# Building a nanobody around a target methionine

A methionine on one of the target's helices sits at the center of this site, its greasy, flexible side chain surrounded by nanobody residues. The target is a putative bacterial 1,2-phenylacetyl-CoA epoxidase, subunit D, or possibly one domain of it.

Target sequence: MNQKHDESDQDPAASSKLTREDMLDVLRNVIDPDLQMNIVDLGLVYEVEHLDDGRVAVKMTLTTPHCPYGPALIAEVKAMLMMVRGVAGVQVDLVWDPPWGTDRLTEEGRLALGLDI

Starting nanobody: QVQLVESGGSLVQPGGSLRLSCAASGRTSSIRNMGWFRQAPGKEREFVAAIHLKDGSTNYADSAKGRFTLSRDNTKNTVYLQMNSLKPDDTAVYYCAALIKLRGGSYGKRPFYWGQGTQVTVSS

Structure prediction before any mutation:
Amino acid sequence: MNQKHDESDQDPAASSKLTREDMLDVLRNVIDPDLQMNIVDLGLVYEVEHLDDGRVAVKMTLTTPHCPYGPALIAEVKAMLMMVRGVAGVQVDLVWDPPWGTDRLTEEGRLALGLDI
Amino acid sequence: QVQLVESGGSLVQPGGSLRLSCAASGRTSSIRNMGWFRQAPGKEREFVAAIHLKDGSTNYADSAKGRFTLSRDNTKNTVYLQMNSLKPDDTAVYYCAALIKLRGGSYGKRPFYWGQGTQVTVSS
């Protein structure tokens, strides 16, 4: 079954929901102020989904539960996703289970923070 | 490496109109979306409107629908926000923003750029 079109894959706003990769690329613009790294490479984004009604749902966490930057970070996540065609709204759920740890870093995140393990 | 310069912010009376411009320079061919955000004193920066530069489709915040129109020039390097029926609640610094297409996974690059802002004041 040939389901792929090169032109439509390069422009996710053409006729379909955003892919997970598209939304993560947008969220790489959001920098955690404590670690000075984007929230995707830190592993702070647990789930992201473009819903049938056009809303984007994000489940994410913070590196610490006392982070005073949490509300501003959430506002930035919402702002970045609203820039994208086809996004009718954004909801962000801040979750603590599972707790964040360094095992959630991407390879780039580990290298940037100097974590060899 | 995109620079954004806003202009057109001014003092206007309630019910009046303004047109904001944002000119992009630098590596502008990589810009996927341009848009406007605003920040009133003591409030968080909020989304106003955005346009996808390839197909021209727009997205508006509820507060902007029916009063504000986002458009672009023929070069797609400049976007305009036409603001009509202005209210005191529209008073804010308006920031232009650009989102860069990041195909190929170049992390650590700056995929999102802000201008310095232009002040809009709606007051009798």

All structures here are models, so every effect on binding is a prediction rather than a measurement. Numbering runs sequentially along each chain, not by an antibody scheme.

The methionine is target M83. The binder meets it with framework residues F37 and F47, CDR1's N33, CDR2's A50, and CDR3's L99 and F112. A script picks the mutations, applying each candidate's set to the running best, initially the starting nanobody.

## The rim of the site

The first candidate is L102I, at a CDR3 leucine that grazes target D25. The predicted effect is neutral. Isoleucine makes the same glancing contact, so side-chain shape probably matters little here.

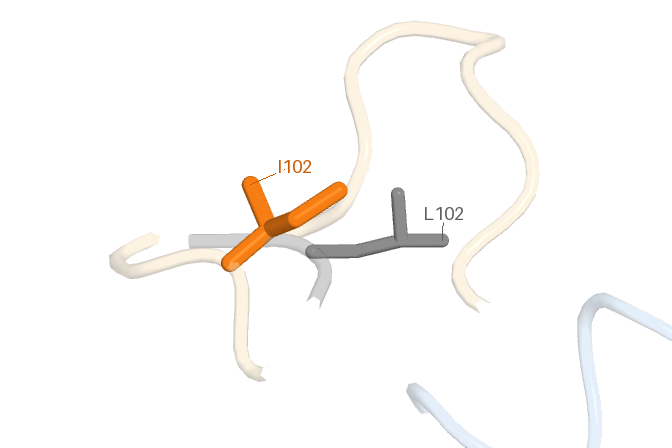
L102I, with no target residue near enough to draw; close-ups show old side chains in gray, new ones in orange and target residues in blue. These views use one predicted model apiece and draw its polar contacts as dashes; a bond that most other predictions lack is treated as absent in the text.

In H52K + A97M, the CDR2 histidine starts out hydrogen-bonded to target D11, while the CDR3 alanine brushes target M83. The pair ranks lower, with no reliable binding pose. Methionine may crowd the center, or lysine may be a poor substitute for the ring.

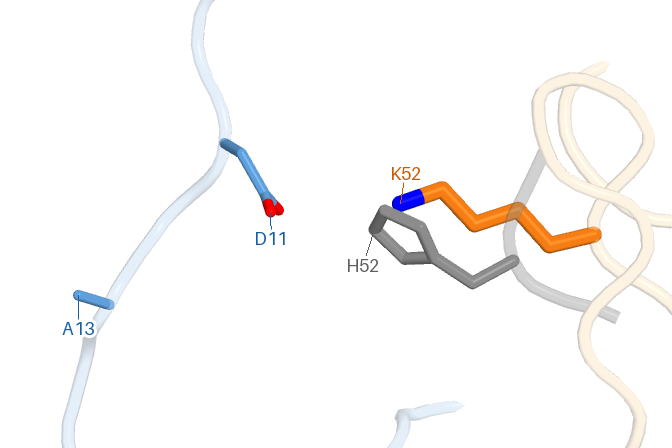
H52K beside target D11 and A13.

Y107W enlarges a CDR3 tyrosine resting on target E108. It ranks about level and is not kept. The pose shifts, tryptophan lies against target M37, D41, E108, G109 and A112, and binder L102 reaches target N29. Why the broader contact brings no gain is unclear.

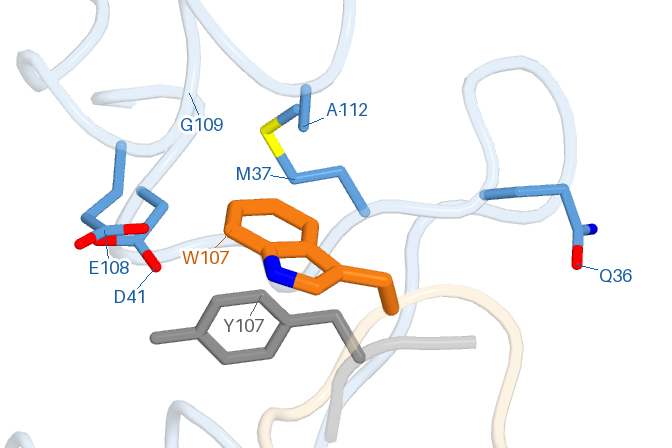
Y107W near target M37, D41 and E108, with the old binder overlaid on the new pose.

## Around the methionine

N59T + L99N + F112R changes CDR2's N59, which hydrogen-bonds to the backbone of target M82 and V87, along with L99, which presses on target M83, and F112, which lies against target N29, M80 and M83. The combination is expected to hurt, and no dependable pose emerges. Polar replacements plausibly suit the methionines badly, though lost backbone bonds could also matter.

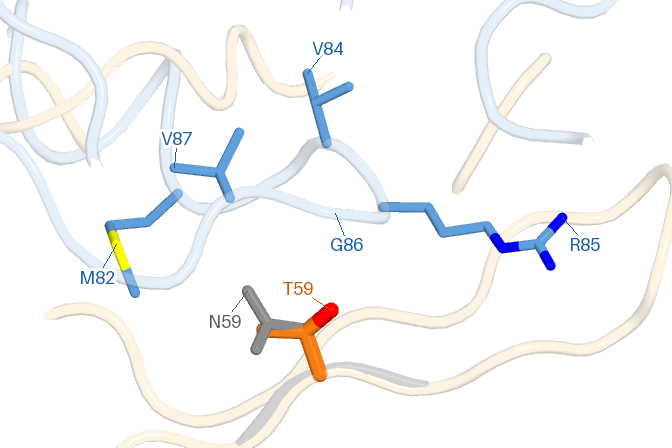
N59T on the earlier pose, near target M82 and V87.

Next comes G35L + D55G + L102F. Binder G35 in CDR1 just reaches target M83, D55 in CDR2 forms a salt bridge with target R85, and L102 skims target D25. The predicted effect is negative, and the binder's placement is uncertain. Added bulk or the missing charge could be responsible.

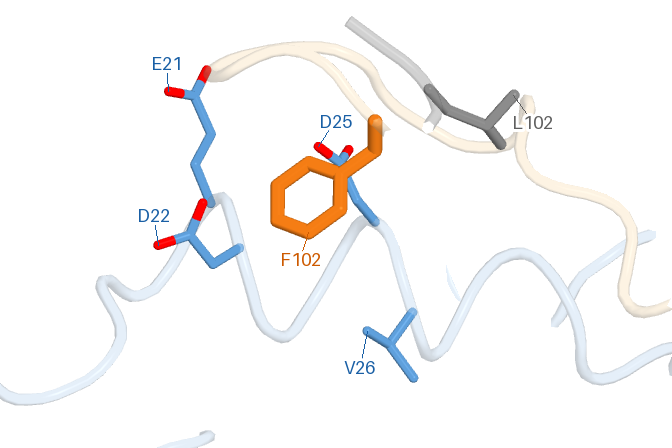
L102F on the earlier pose, near target D22, D25 and V26.

Y107I + F112W swaps the rings that contact target E108 and the target's N29, M80 and M83 patch, respectively. This candidate ranks lower and lacks a convincing pose. Tryptophan may be too large for the patch, but its effect cannot be separated from isoleucine's.

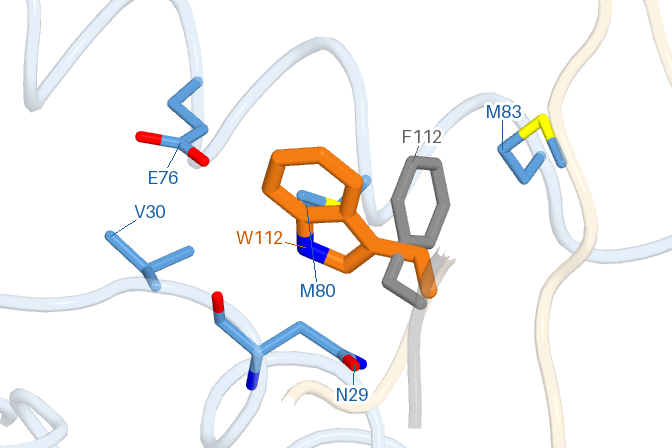
F112W on the earlier pose, near target N29, M80 and M83.

D55Q + F112L alters the acid paired with target R85 and that same phenylalanine. It is expected to hurt, with no trustworthy complex to inspect. Glutamine cannot form a salt bridge and leucine offers less surface, so either could contribute.

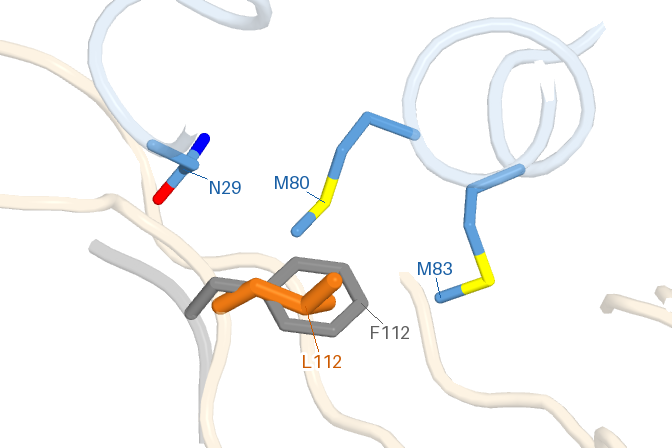
F112L on the earlier pose, near target N29, M80 and M83.

G35D puts an acid where glycine lightly touches target M83. The predicted effect is negative, and the model finds no secure pose. A carboxylate is probably costly to bury beside methionine, and there may be little room for any side chain.

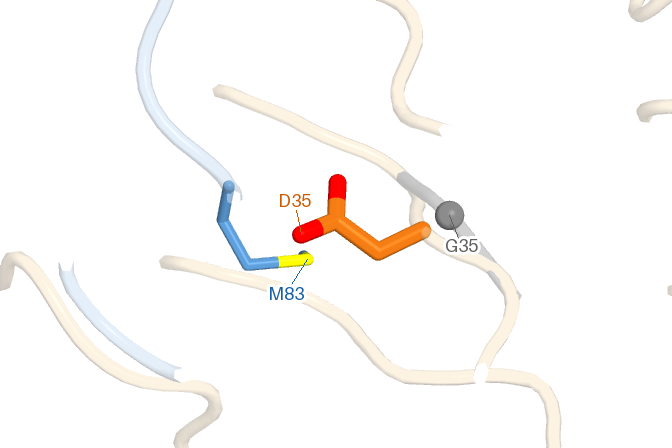
G35D on the earlier pose, beside target M83.

## CDR3 and the target's N29

L99Y + L102M + F112L replaces the leucine on target M83, the leucine near target D25 and the phenylalanine spanning target N29, M80 and M83. The ranking hardly moves, so the starting design stays. In a shifted pose, Y99 contacts and hydrogen-bonds to target N29, L112 retains only target M80, and M102 has no steady partner. Tyrosine may be making up for what the smaller L112 loses.

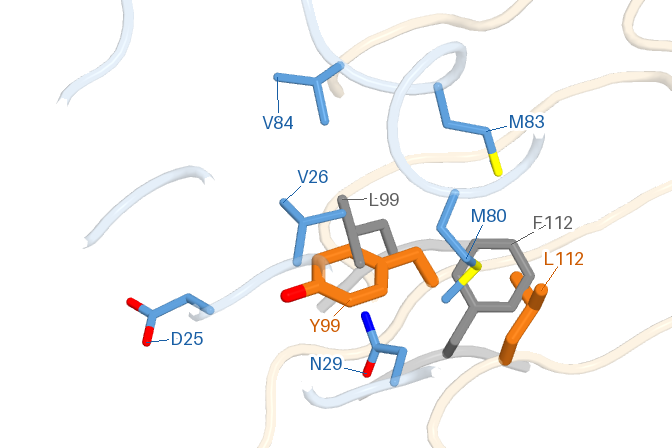
L99Y and L112 from F112L, near target N29, M80 and M83.

P111N replaces a CDR3 proline that leans on target N29. It ranks far higher and becomes the running best. Asparagine hydrogen-bonds to target N29, and the pose shifts so that binder F47 also meets target A79. A polar partner suits the target's amide, and removing proline's backbone constraint may help the loop settle.

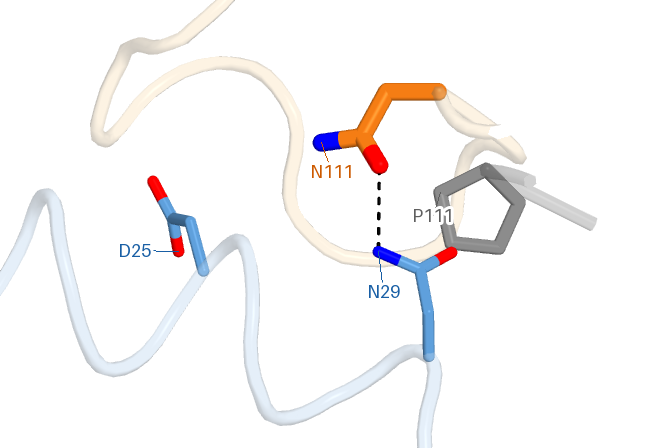
P111N beside target D25 and N29.

In N33H + K109R + R110W, the asparagine hydrogen-bonds to target M83's backbone, while neither CDR3 residue has a stable target contact. The predicted effect is positive, and all three are carried forward.

The pose moves again. H33 lies against target M83, V84 and R85, hydrogen-bonding to R85's backbone. W110 covers target V26 and bonds to target N29 through its own backbone, while framework R45 gains a salt bridge to target E76. R109 sits near target R28, a potentially repulsive pairing. The new ring contacts plausibly outweigh that, but no single mutation can take the credit.

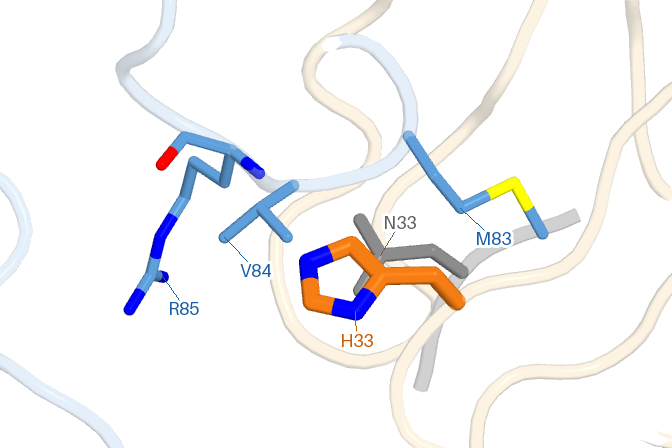
N33H against target M83, V84 and R85.

## The flanking loops and the core

R32A + G35Y changes a CDR1 arginine that touches and salt-bridges target D11, plus the glycine bordering target M83. It ranks far lower. The binder adopts a different pose, with A32 making no lasting contact and Y35 only grazing target A79. Crowding at position 35 would fit the earlier substitutions there, though the salt bridge also disappears.

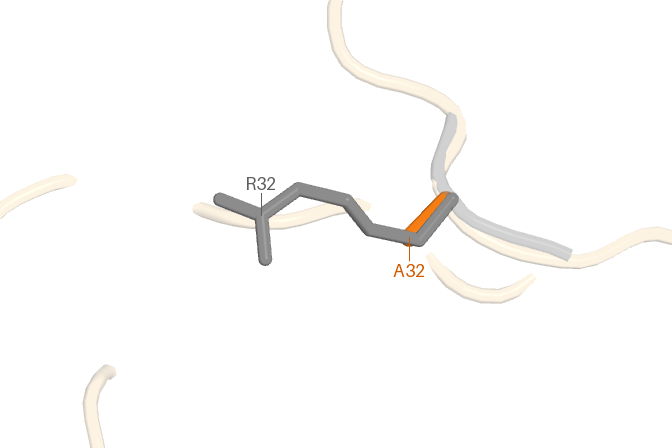
R32A, with the old binder overlaid on the new pose and no target residue near enough to draw.

R103G removes a CDR3 side chain with no consistent target contact. It is expected to make little difference and is not adopted. Glycine has no partner either, suggesting that this position lies outside the working interface.

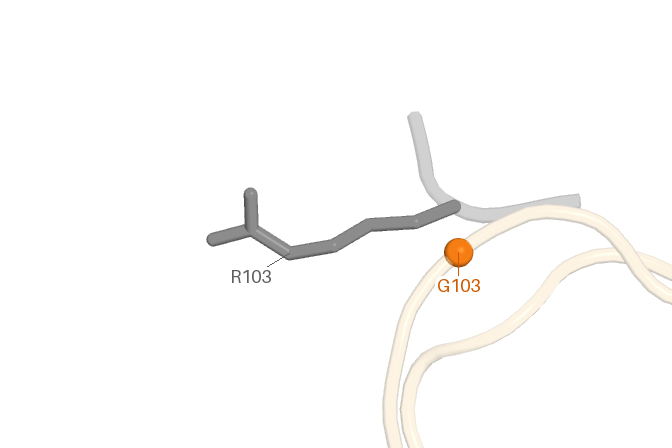
R103G, with the old binder overlaid on the new pose and no target residue in range.

R32G + N111T changes the arginine paired with target D11 and the asparagine that by now only brushes target N29. The pair is expected to help and becomes the running best. G32 has no steady contact, and T111 touches target N29 just as lightly, so the contacts do not explain the gain. The D11 salt bridge appears dispensable, which points toward G35Y as the problem in R32A + G35Y.

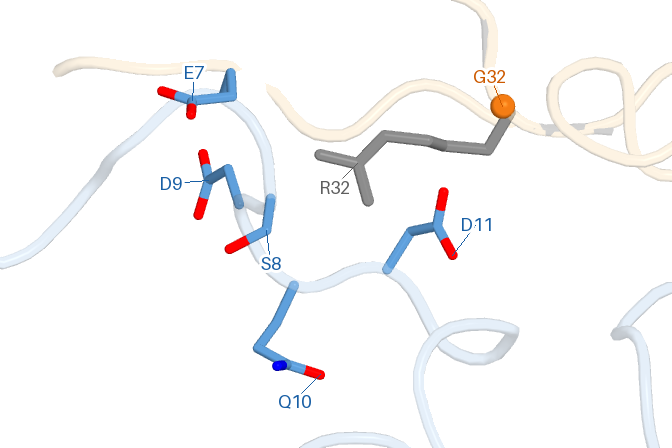
R32G near the target stretch from E7 to D11.

L99E introduces a charge where leucine rests on target M83. The predicted effect is strongly negative, leaving no credible pose. Glutamate would probably have to shed water against a nonpolar surface without a compensating partner.

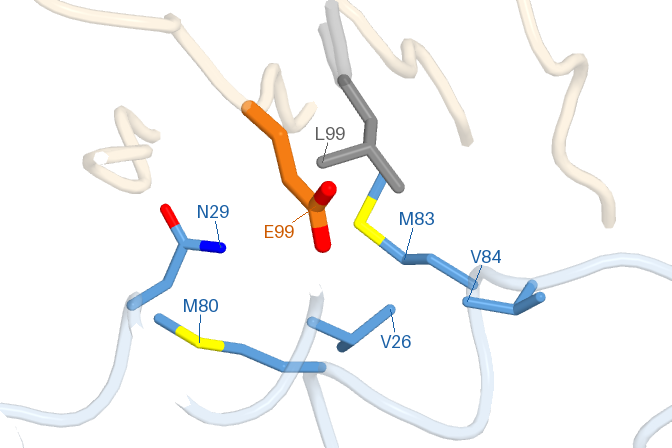
L99E near target V26, M80 and M83.

K54Q neutralizes a CDR2 lysine that has no regular target partner. It ranks about the same, and lysine stays. Glutamine finds no partner either, so this charge seems unimportant.

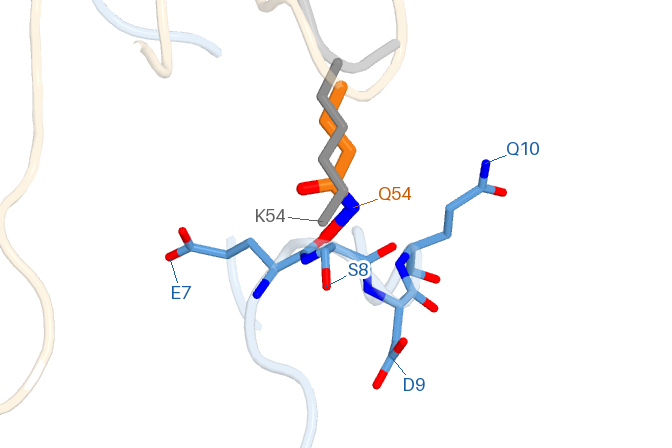
K54Q near target residues E7 to Q10.

G35L + W110Y changes the glycine at the edge of target M83 and the tryptophan that covers target D25 and V26 while its backbone bonds to target N29. The candidate ranks far lower, with no well-defined pose. Leucine may again crowd the core, and tyrosine may cover less of the helix, but their effects cannot be separated.

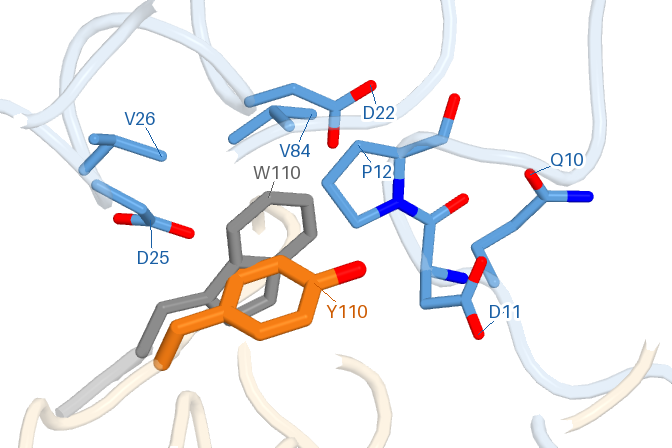
W110Y on the earlier pose, near target D22, D25 and V26.

F112L, on its own, replaces the ring lying against target N29, M80 and M83, at a position whose backbone now also bonds to N29. It is expected to hurt badly. Leucine keeps that bond and both methionine contacts, and binder A97 gains contact with target M83. However, the packing against target N29 is lost, as is the salt bridge from binder R45 to target E76. The ring probably helps hold the wider pose. The earlier neutral candidate with F112L had Y99 covering target N29, which may explain the difference.

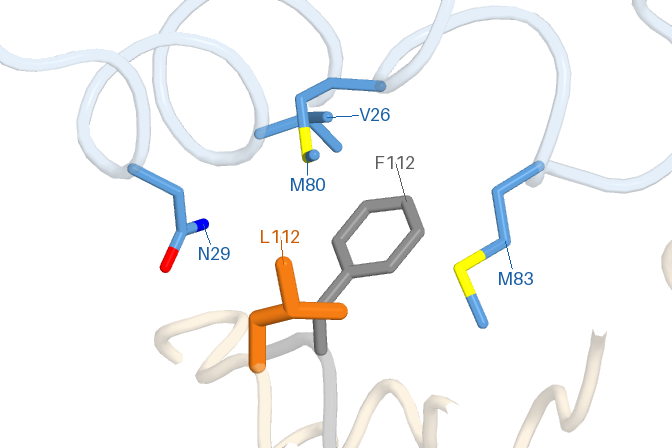
F112L beside target N29, M80 and M83.

## What this target wants

The overall best carries R32G + N33H + K109R + R110W + P111T. It ranks far higher than the start, and its modeled interface is confident.

Final nanobody: QVQLVESGGSLVQPGGSLRLSCAASGRTSSIGHMGWFRQAPGKEREFVAAIHLKDGSTNYADSAKGRFTLSRDNTKNTVYLQMNSLKPDDTAVYYCAALIKLRGGSYGRWTFYWGQGTQVTVSS

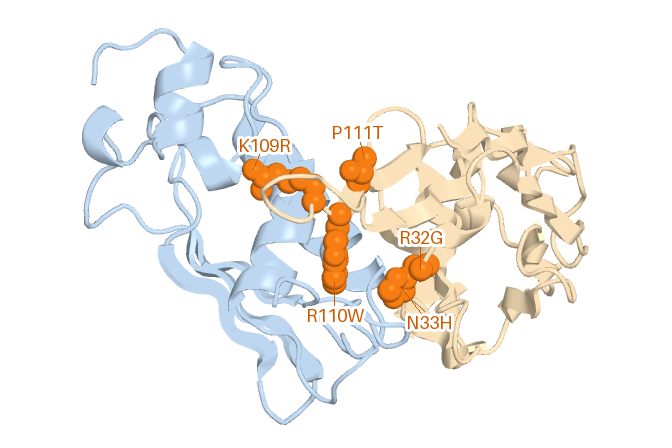
The final complex, with the target pale blue, the binder pale orange and side chains that differ from the start as orange spheres.

The predictions favor a nonpolar cradle for target M83 and nearby A79, M80 and M82, built from binder F37, F47, A50, L99 and F112. Within it, they favor phenylalanine at 112, an uncharged hydrophobic residue at 99 and glycine at 35.

Along the target's D25 to N29 stretch, the favored design has a broad ring at 110, a small polar residue instead of proline at 111, and backbone hydrogen bonds from 110 and 112 to target N29. Across the site, binder H33 and N59 hydrogen-bond to the target backbone between M82 and R85. Salt bridges line the edge: binder D55 with target R85, binder R45 with target E76, and binder R109 with target E108, despite target R28 nearby. These polar contacts are not tested individually.

The predictions argue against acids beside target M83, bulk at binder position 35, and shrinking F112 on its own. The swaps tried singly at binder positions 54, 102, 103 and 107 offer little predicted gain.